Designing a small binder for a RelE/ParE family toxin

A surface that mixes opposite charges with greasy patches poses a chemical problem: a binder must pair with each kind of charge while covering the nonpolar side chains between them. The target here, a type II toxin-antitoxin system RelE/ParE family toxin from Endozoicomonas, offered such a surface. All structures and effects described were computed, with predicted complexes judged at their interface, and none was measured.

Target sequence: MKVRLSVAARDDYRKIATYLDEHCPAVTDRILDTLKFNLDRLQDHPMAGNKVGRYRKIQVVGTPYVMYYLLTTSELLVVRIFHEKQKR

Starting binder, 94 residues: QKYSDGDYSISVIVDDSSKSEELKKLILEEAEKSGAQVDIYENEKTGRLFLFVDASDEDDFEKMRDLIEDFLKKNGLKFKISSYPGFQFINNSQ

The predicted pose of the binder on its target:
Amino acid sequence: MKVRLSVAARDDYRKIATYLDEHCPAVTDRILDTLKFNLDRLQDHPMAGNKVGRYRKIQVVGTPYVMYYLLTTSELLVVRIFHEKQKR
Amino acid sequence: QKYSDGDYSISVIVDDSSKSEELKKLILEEAEKSGAQVDIYENEKTGRLFLFVDASDEDDFEKMRDLIEDFLKKNGLKFKISSYPGFQFINNSQ
């Protein structure tokens, strides 16, 4: 299944990456690599996230981040990436 | 500039900002030709450069990714490149 990021999710990723490097540089690479690893695993396990309305929600294990995504027949679209403690 | 829908994205982290102005110039010139959107962040505390490129066309995306990688390798810079869709991770720190 092809994994894509929405415009909003890429904005979320960019803000996460720059925030971590500015405030917590020691963990930036680990967090970003873990996000990428989990995106790769979703290609093989697209139903791993819990259903929340039309979305699925998955905790990125080992990080404080959650991903919201949509499934179609052939594609997985990550729509948002949020910090689990920072409500929307 | 036209904001891309974000079908194809490239994220670049460069550990050494010594060539940052040359790279910025190169990427912005190519983005102007293709219509890709570029966002650049330089962290003075870490000396790292972040590039985010959004392209709406697969050919433009692949050309931009290869251009960035070739420039960084040619200049001996340490970097990581991630791209979507089709997940690709390039790490020149090994």
């Amino acid at each position: 299944m092809k994994v894509r990021l929405s415009v909003a999710a890429r904005d979320d990723y960019r803000k996460i990456a720059t925030y971590l490097d500015e405030h917590c540089p020691a963990v930036t690479d680990r967090i970003l690599d873990t996000l990428k690893f989990n995106l790769d695993r979703l290609q093989d396990h697209p139903m791993a996230g819990n259903k929340v309305g039309r979305y699925r929600k998955i905790q990125v294990v080992g990080t404080p981040y959650v991903m919201y995504y949509l499934l179609t027949t052939s594609e997985l679209l990550v729509v948002r990436i949020f910090h689990e403690k920072q409500k929307r | 500039q036209k904001y891309s829908d974000g079908d194809y994205s490239i994220s670049v982290i460069v550990d050494d900002s010594s060539k940052s102005e040359e790279l910025k110039k190169l990427i912005l010139e190519e983005a102007e030709k293709s219509g890709a959107q570029v966002d650049i962040y330089e962290n003075e505390k870490t000396g790292r450069l972040f590039l985010f490129v959004d392209a709406s066309d697969e050919d433009d995306f692949e050309k931009m990714r290869d251009l960035i990688e070739d420039f960084l390798k040619k200049n001996g810079l340490k970097f990581k490149i991630s791209s979507y869709p089709g997940f690709q991770f390039i790490n020149n720190s090994q």

The binder laid a four-stranded sheet against a largely helical face of the toxin. Its D39 and D54 paired with the target's R14 and R10, while its R48 and K80 reached the acidic target residues D21, D29 and D33. Each variant was made from the template, the best design so far, and compared with it. Below, edited positions always belong to the binder, and the residues they touch to the target.

The first variant combined D to M at position 5, I to L at position 13 and F to Y at position 52. D5 and I13 had only grazed V7 and L32, respectively, whereas F52, on the third strand, had rested on Y13, R14 and T18. The variant was a poorer predicted binder and could not be placed reliably. A hydroxyl may be awkward on the packed ring at 52, but no edit was tested alone.

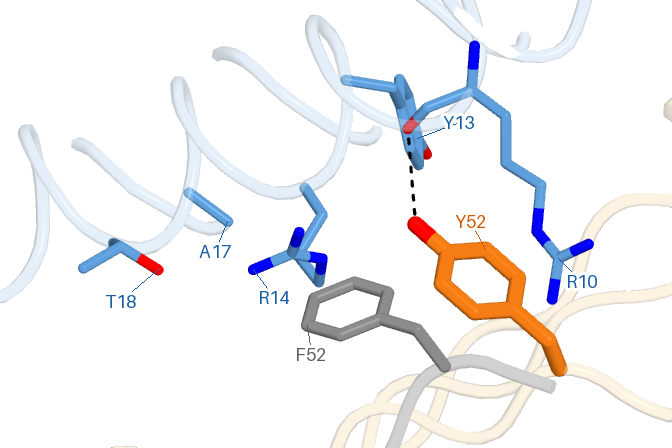
F to Y at position 52 near target Y13, R14 and T18, with the old side chain gray, the new one orange and target residues blue. Only one of the repeated predictions is pictured each time, with dashes for its possible hydrogen bonds; the text follows the consensus of the predictions, so the two can differ.

Next came Y to W at position 8, K to R at position 80 and S to G at position 82. Y8 had no lasting contact; on the fourth strand, K80 had paired with D33 and S82 had touched K36. Predicted binding was essentially unchanged, and the template stayed. R80 bridged both D29 and D33, but G82 lost its contact and W8 made none, so gains and losses may have cancelled.

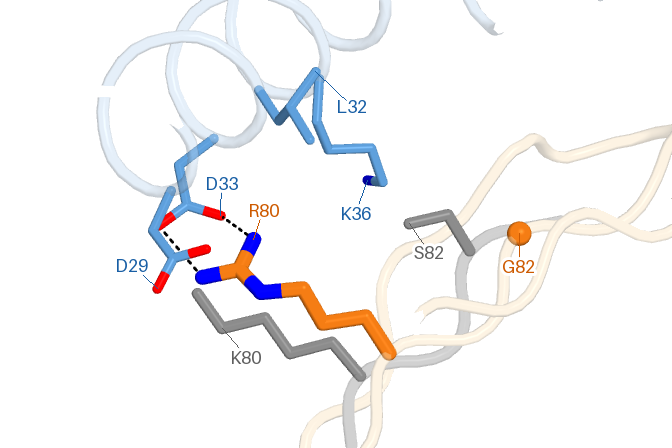
K to R at position 80 and S to G at position 82, beside target D29, D33 and K36.

The third variant made S to K at position 82, Y to F at position 84 and F to W at position 89. S82 and F89 had both leaned on K36, and Y84 on L5 and L39. The calculation favored this set, which became the template. K82 lay along L32 and K36 and formed a salt bridge with D33, while F84 nestled among L5, Y13, K36 and L39. W89 held no contact. Lysine's hydrocarbon stem and charged tip, and a ring without a hydroxyl, plausibly suited these surroundings, though their shares were not separated.

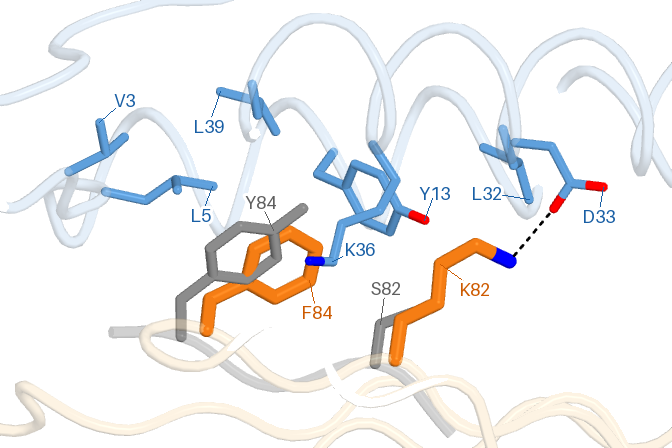
Y to F at position 84 and S to K at position 82, among target L5, Y13, L32, D33, K36 and L39.

I to V at position 13, K to H at position 80 and F to L at position 84 followed. I13 had brushed D29 and L32, K80 had paired with D33, and F84 had filled the patch around L5 and L39. These edits were predicted to diminish binding greatly, and no dependable pose emerged. Histidine is short and mostly neutral, and leucine covers less than phenylalanine, so either could have weakened the fourth strand's grip.

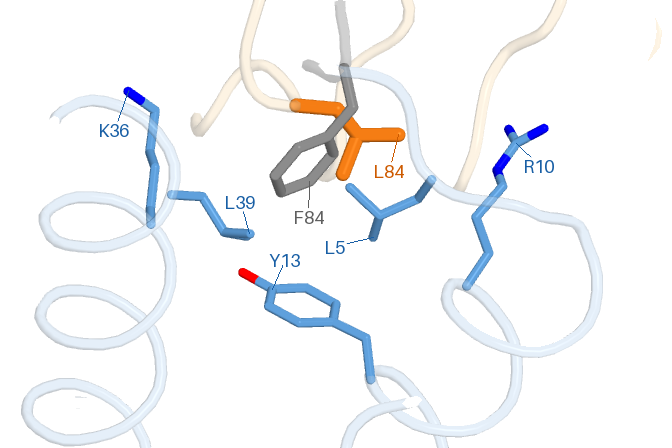
F to L at position 84, with target L5, Y13, K36 and L39.

Another variant carried D to Y at position 5, I to Y at position 13 and F to Q at position 52. The backbone of D5 had hydrogen-bonded to R10, I13 had lain at the interface's margin, and F52 had covered Y13, R14 and T18. The calculation strongly disfavored it and left its placement uncertain. Losing a central aromatic ring was one possible cause.

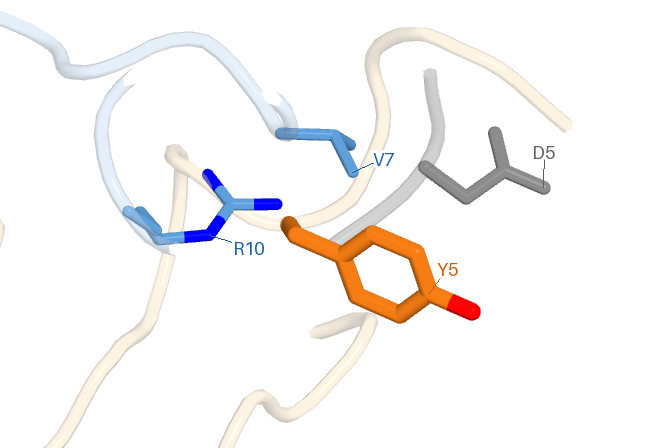
D to Y at position 5 near target V7 and R10, with the variant laid onto the earlier pose.

K to T at position 2 was paired with N to Y at position 43. K2 had scarcely met V7, but N43, on the second strand, had hydrogen-bonded to the side chain and backbone of D21. The result was a much poorer predicted binder without a trustworthy pose. A bulky ring probably could not reproduce the small amide's bonds.

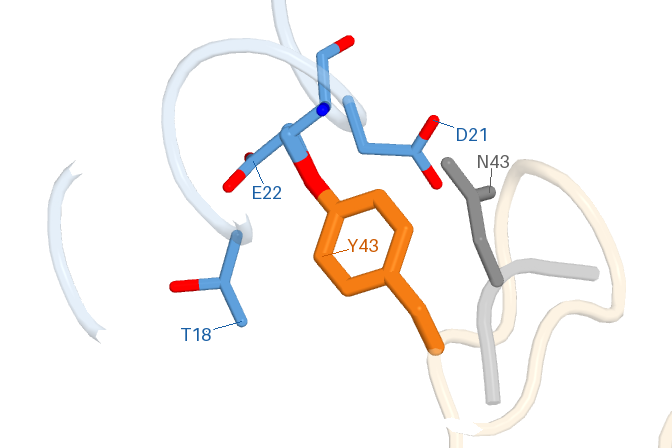
N to Y at position 43, near target T18, D21 and E22.

The seventh variant took D to L at position 5, whose backbone had bonded to R10, and F to R at position 50, whose ring had lain over A17 and D21. It was disfavored by the calculation. L5 of the binder rested against R10 and R50 paired with D21, but the pose shifted and the binder's N43 and T46 lost hydrogen bonds to D21. The new salt bridge may have come at the expense of that network.

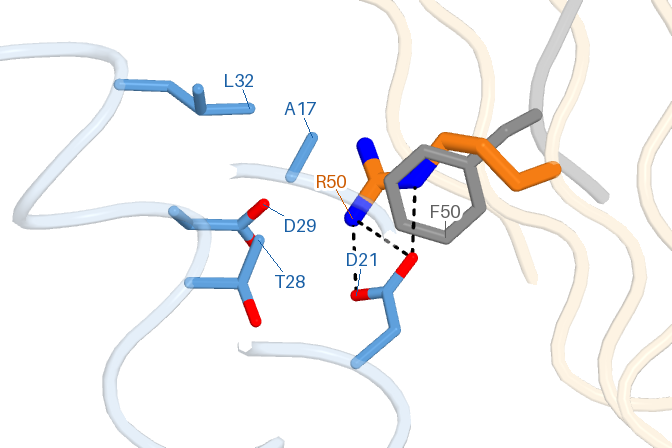
F to R at position 50, with target A17, D21 and D29.

K to S at position 2 was then tried with R to Y at position 48. K2 had been peripheral, near V7, while R48, on the third strand, had bridged D21 and D29. Predicted binding diminished sharply, and the complex could not be modelled with confidence. Leaving those carboxylates without their positive partner seemed the likelier cause.

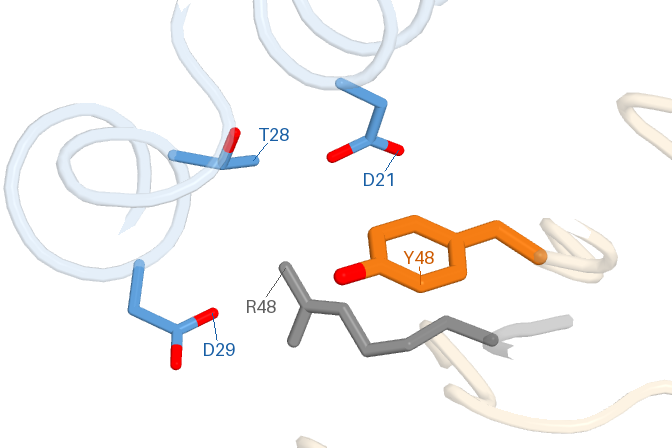
R to Y at position 48, near target D21 and D29.

The ninth variant joined K to M at position 2, R to S at position 48 and K to F at position 80. The old residues had skimmed V7, bridged D21 and D29, and paired with D33, respectively. This was a far poorer predicted binder, with no settled pose. Stripping positive charge from opposite the acidic stretch probably mattered.

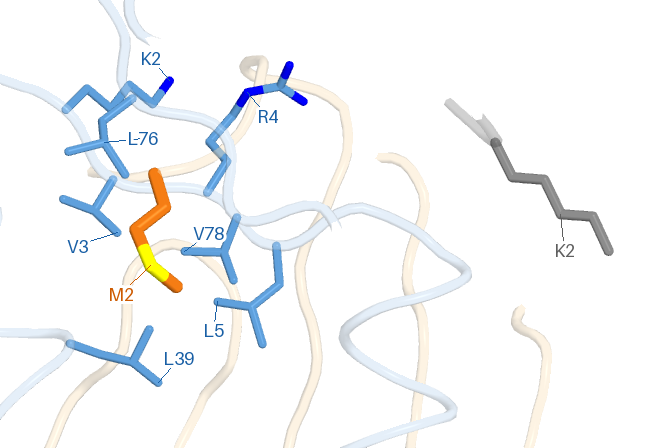
K to M at position 2 near target V3, R4 and L5, with the variant laid onto the earlier pose.

D to E at position 39 came with K to R at position 80. D39, on the second strand, had packed and paired with R14, and K80 had paired with D33. The edits were predicted to boost binding and entered the template. E39 kept the R14 contacts, and R80 engaged D29 as well as D33, although the binder's D15 now sat near the like-charged D29. Longer reach may have helped, but R80 had earlier appeared in a neutral variant and could not be credited alone.

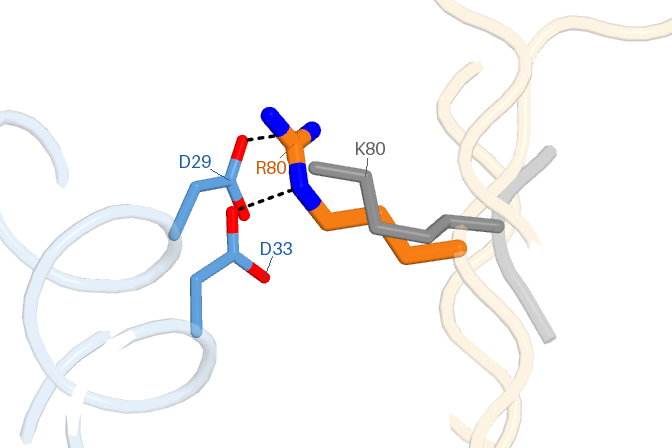
K to R at position 80, facing target D29 and D33.

The next edits were F to H at position 50, G to V at position 86 and F to Y at position 87. F50 had covered A17 and D21, the backbone of G86 had bonded to K36, and F87 had just reached K36. This better predicted binder became the template. In a shifted pose, H50 touched T18 and hydrogen-bonded to D21, V86 lay on V7 and R10, and Y87 on R4 and L77. The binder's P85 and Y87 both formed backbone hydrogen bonds with the target's L5. This pairing with a target strand was a plausible source of the gain.

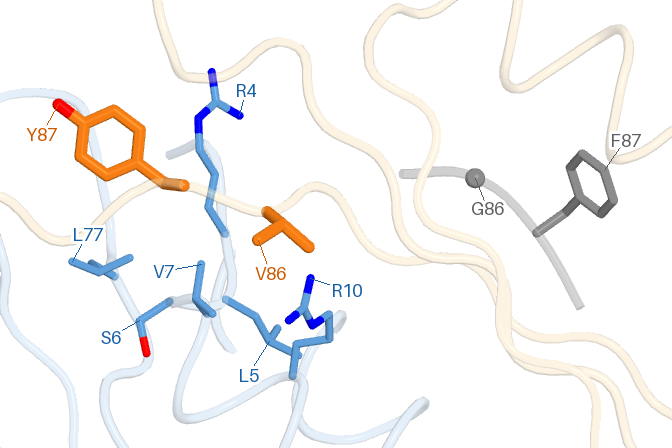
F to Y at position 87 and G to V at position 86, by target R4, L5, V7, R10 and L77, with the old binder laid onto the new pose.

R to K at position 48 was tested alone, replacing the arginine that spanned D21 and D29. It was predicted to diminish binding severely. K48 paired only with D29, and the binder's T46 lost its hydrogen bond to D21. Charge alone was apparently insufficient: arginine's broad guanidinium group can span carboxylates that lysine's single amine may not.

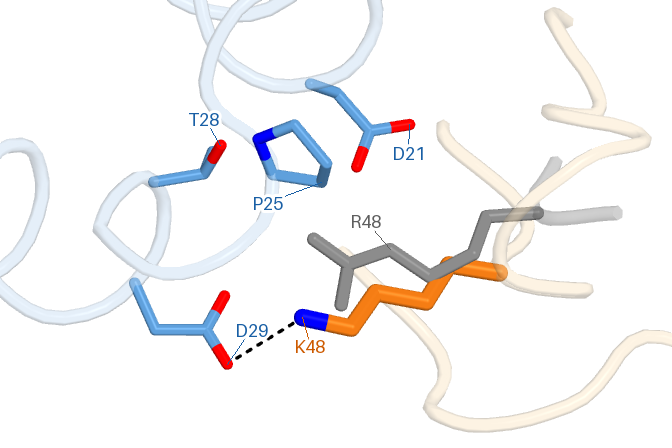
R to K at position 48, with target D21 and D29.

F to Y at position 52, Y to F at position 87 and S to P at position 93 came together. F52 had rested on R14 and T18, Y87 had engaged R4, L5 and L77, and S93 had grazed R54. The calculation disfavored them heavily. Y52 hydrogen-bonded to T18 instead of packing on it, P93 held no contact, and F87 moved to the target's K2, giving up its backbone bond to L5. That lost pairing may have been costly.

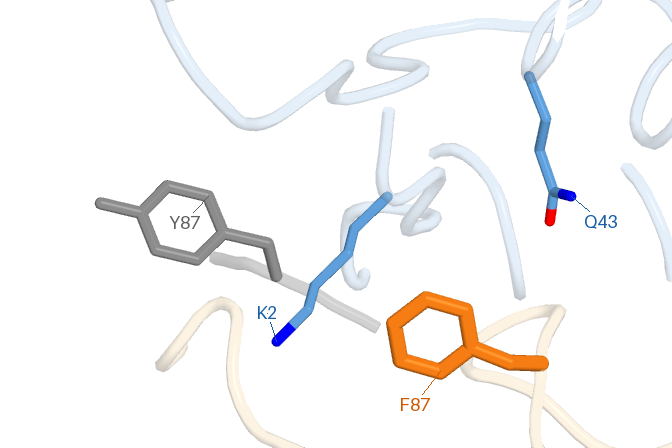
Y to F at position 87 near target K2 and Q43, with the old binder laid onto the new pose.

H to F at position 50 was combined with N to D at position 92. H50 had touched T18 and bonded to D21, while N92 had no regular partner. Predicted binding stayed about level, and the template was retained. F50 settled on A17 and D21, and D92 remained free. Either ring seemed acceptable, suggesting that histidine had not driven the earlier gain.

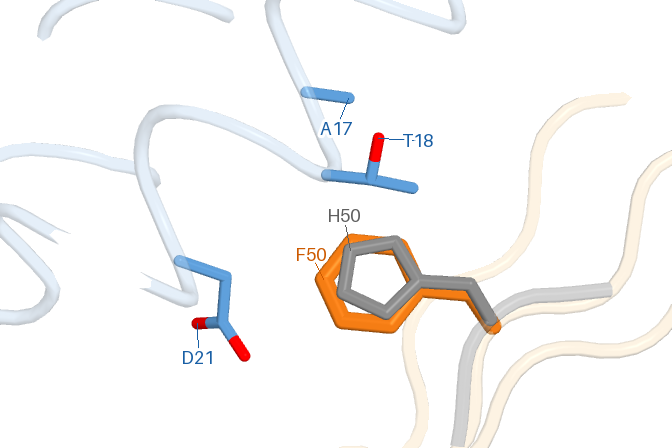
H to F at position 50, over target A17, T18 and D21.

D to G at position 7 altered a first-strand residue that had paired with R4 at the start but no longer held a contact. The variant was a better predicted binder and became the template. G7 made no steady contact either, so the contacts did not explain the gain.

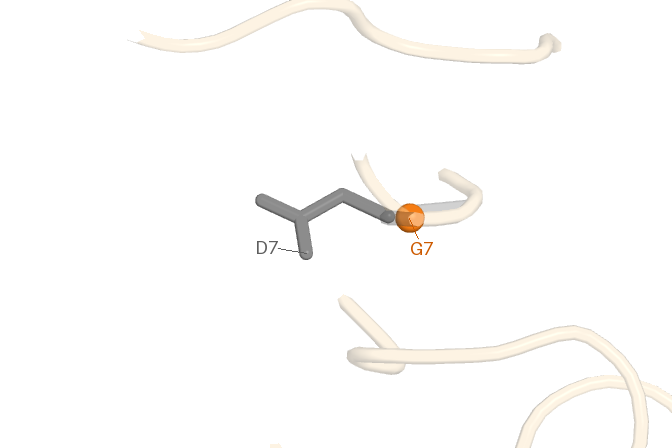
D to G at position 7, with no target residue close enough to be drawn.

A further variant made I to Y at position 13, R to I at position 80 and Y to F at position 87. I13 had skirted T28, D29 and L32, R80 had touched D29 and paired with D33, and Y87 had engaged R4, L5 and L77. It was a much poorer predicted binder. The binder's Y13 met A17 and L32, and I80 touched D29 but lost the salt bridge. F87 kept the tyrosine's contacts this time, pointing toward lost charge at 80 or added bulk at 13.

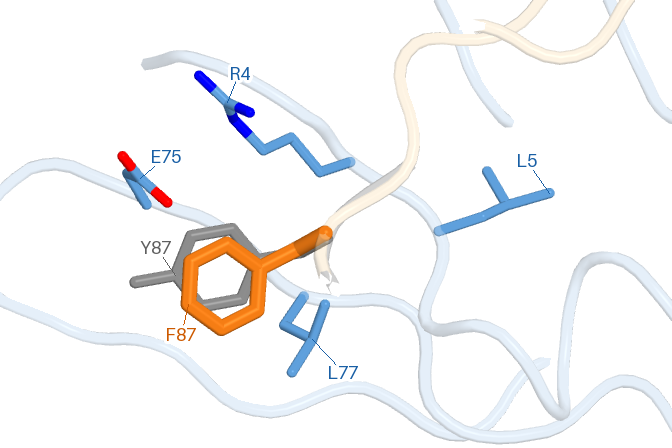
Y to F at position 87, with target R4, L5 and L77.

The best design was the template completed by G7. It also carried E39, H50, R80, K82, F84, V86, Y87 and W89, and was a far better predicted binder than the start, with a confidently modelled interface.

Final binder: QKYSDGGYSISVIVDDSSKSEELKKLILEEAEKSGAQVEIYENEKTGRLHLFVDASDEDDFEKMRDLIEDFLKKNGLKFRIKSFPVYQWINNSQ

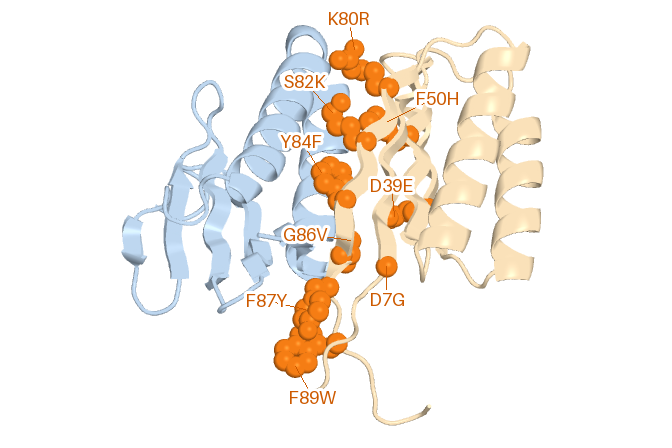
The final complex, target pale blue and binder pale orange, with side chains that differ from the start as orange spheres.

For this target, the predictions favored arginine at binder position 48, spanning D21 and D29, with the small polar N43 and T46 bonding to D21. They favored long positive side chains at 80 and 82 opposite D33, and acids at 39 and 54 opposite R14 and R10. The preferred packing came from phenylalanine at 52 and 84, either histidine or phenylalanine at 50, and V86 and Y87 along a backbone paired with the target's L5. The clearest thing to avoid was replacing R48, even with lysine. Variants with an uncharged residue at 80, a large ring at 43, arginine at 50, leucine at 84, or substitutions at 13 or 52 were also disfavored, though always alongside other edits.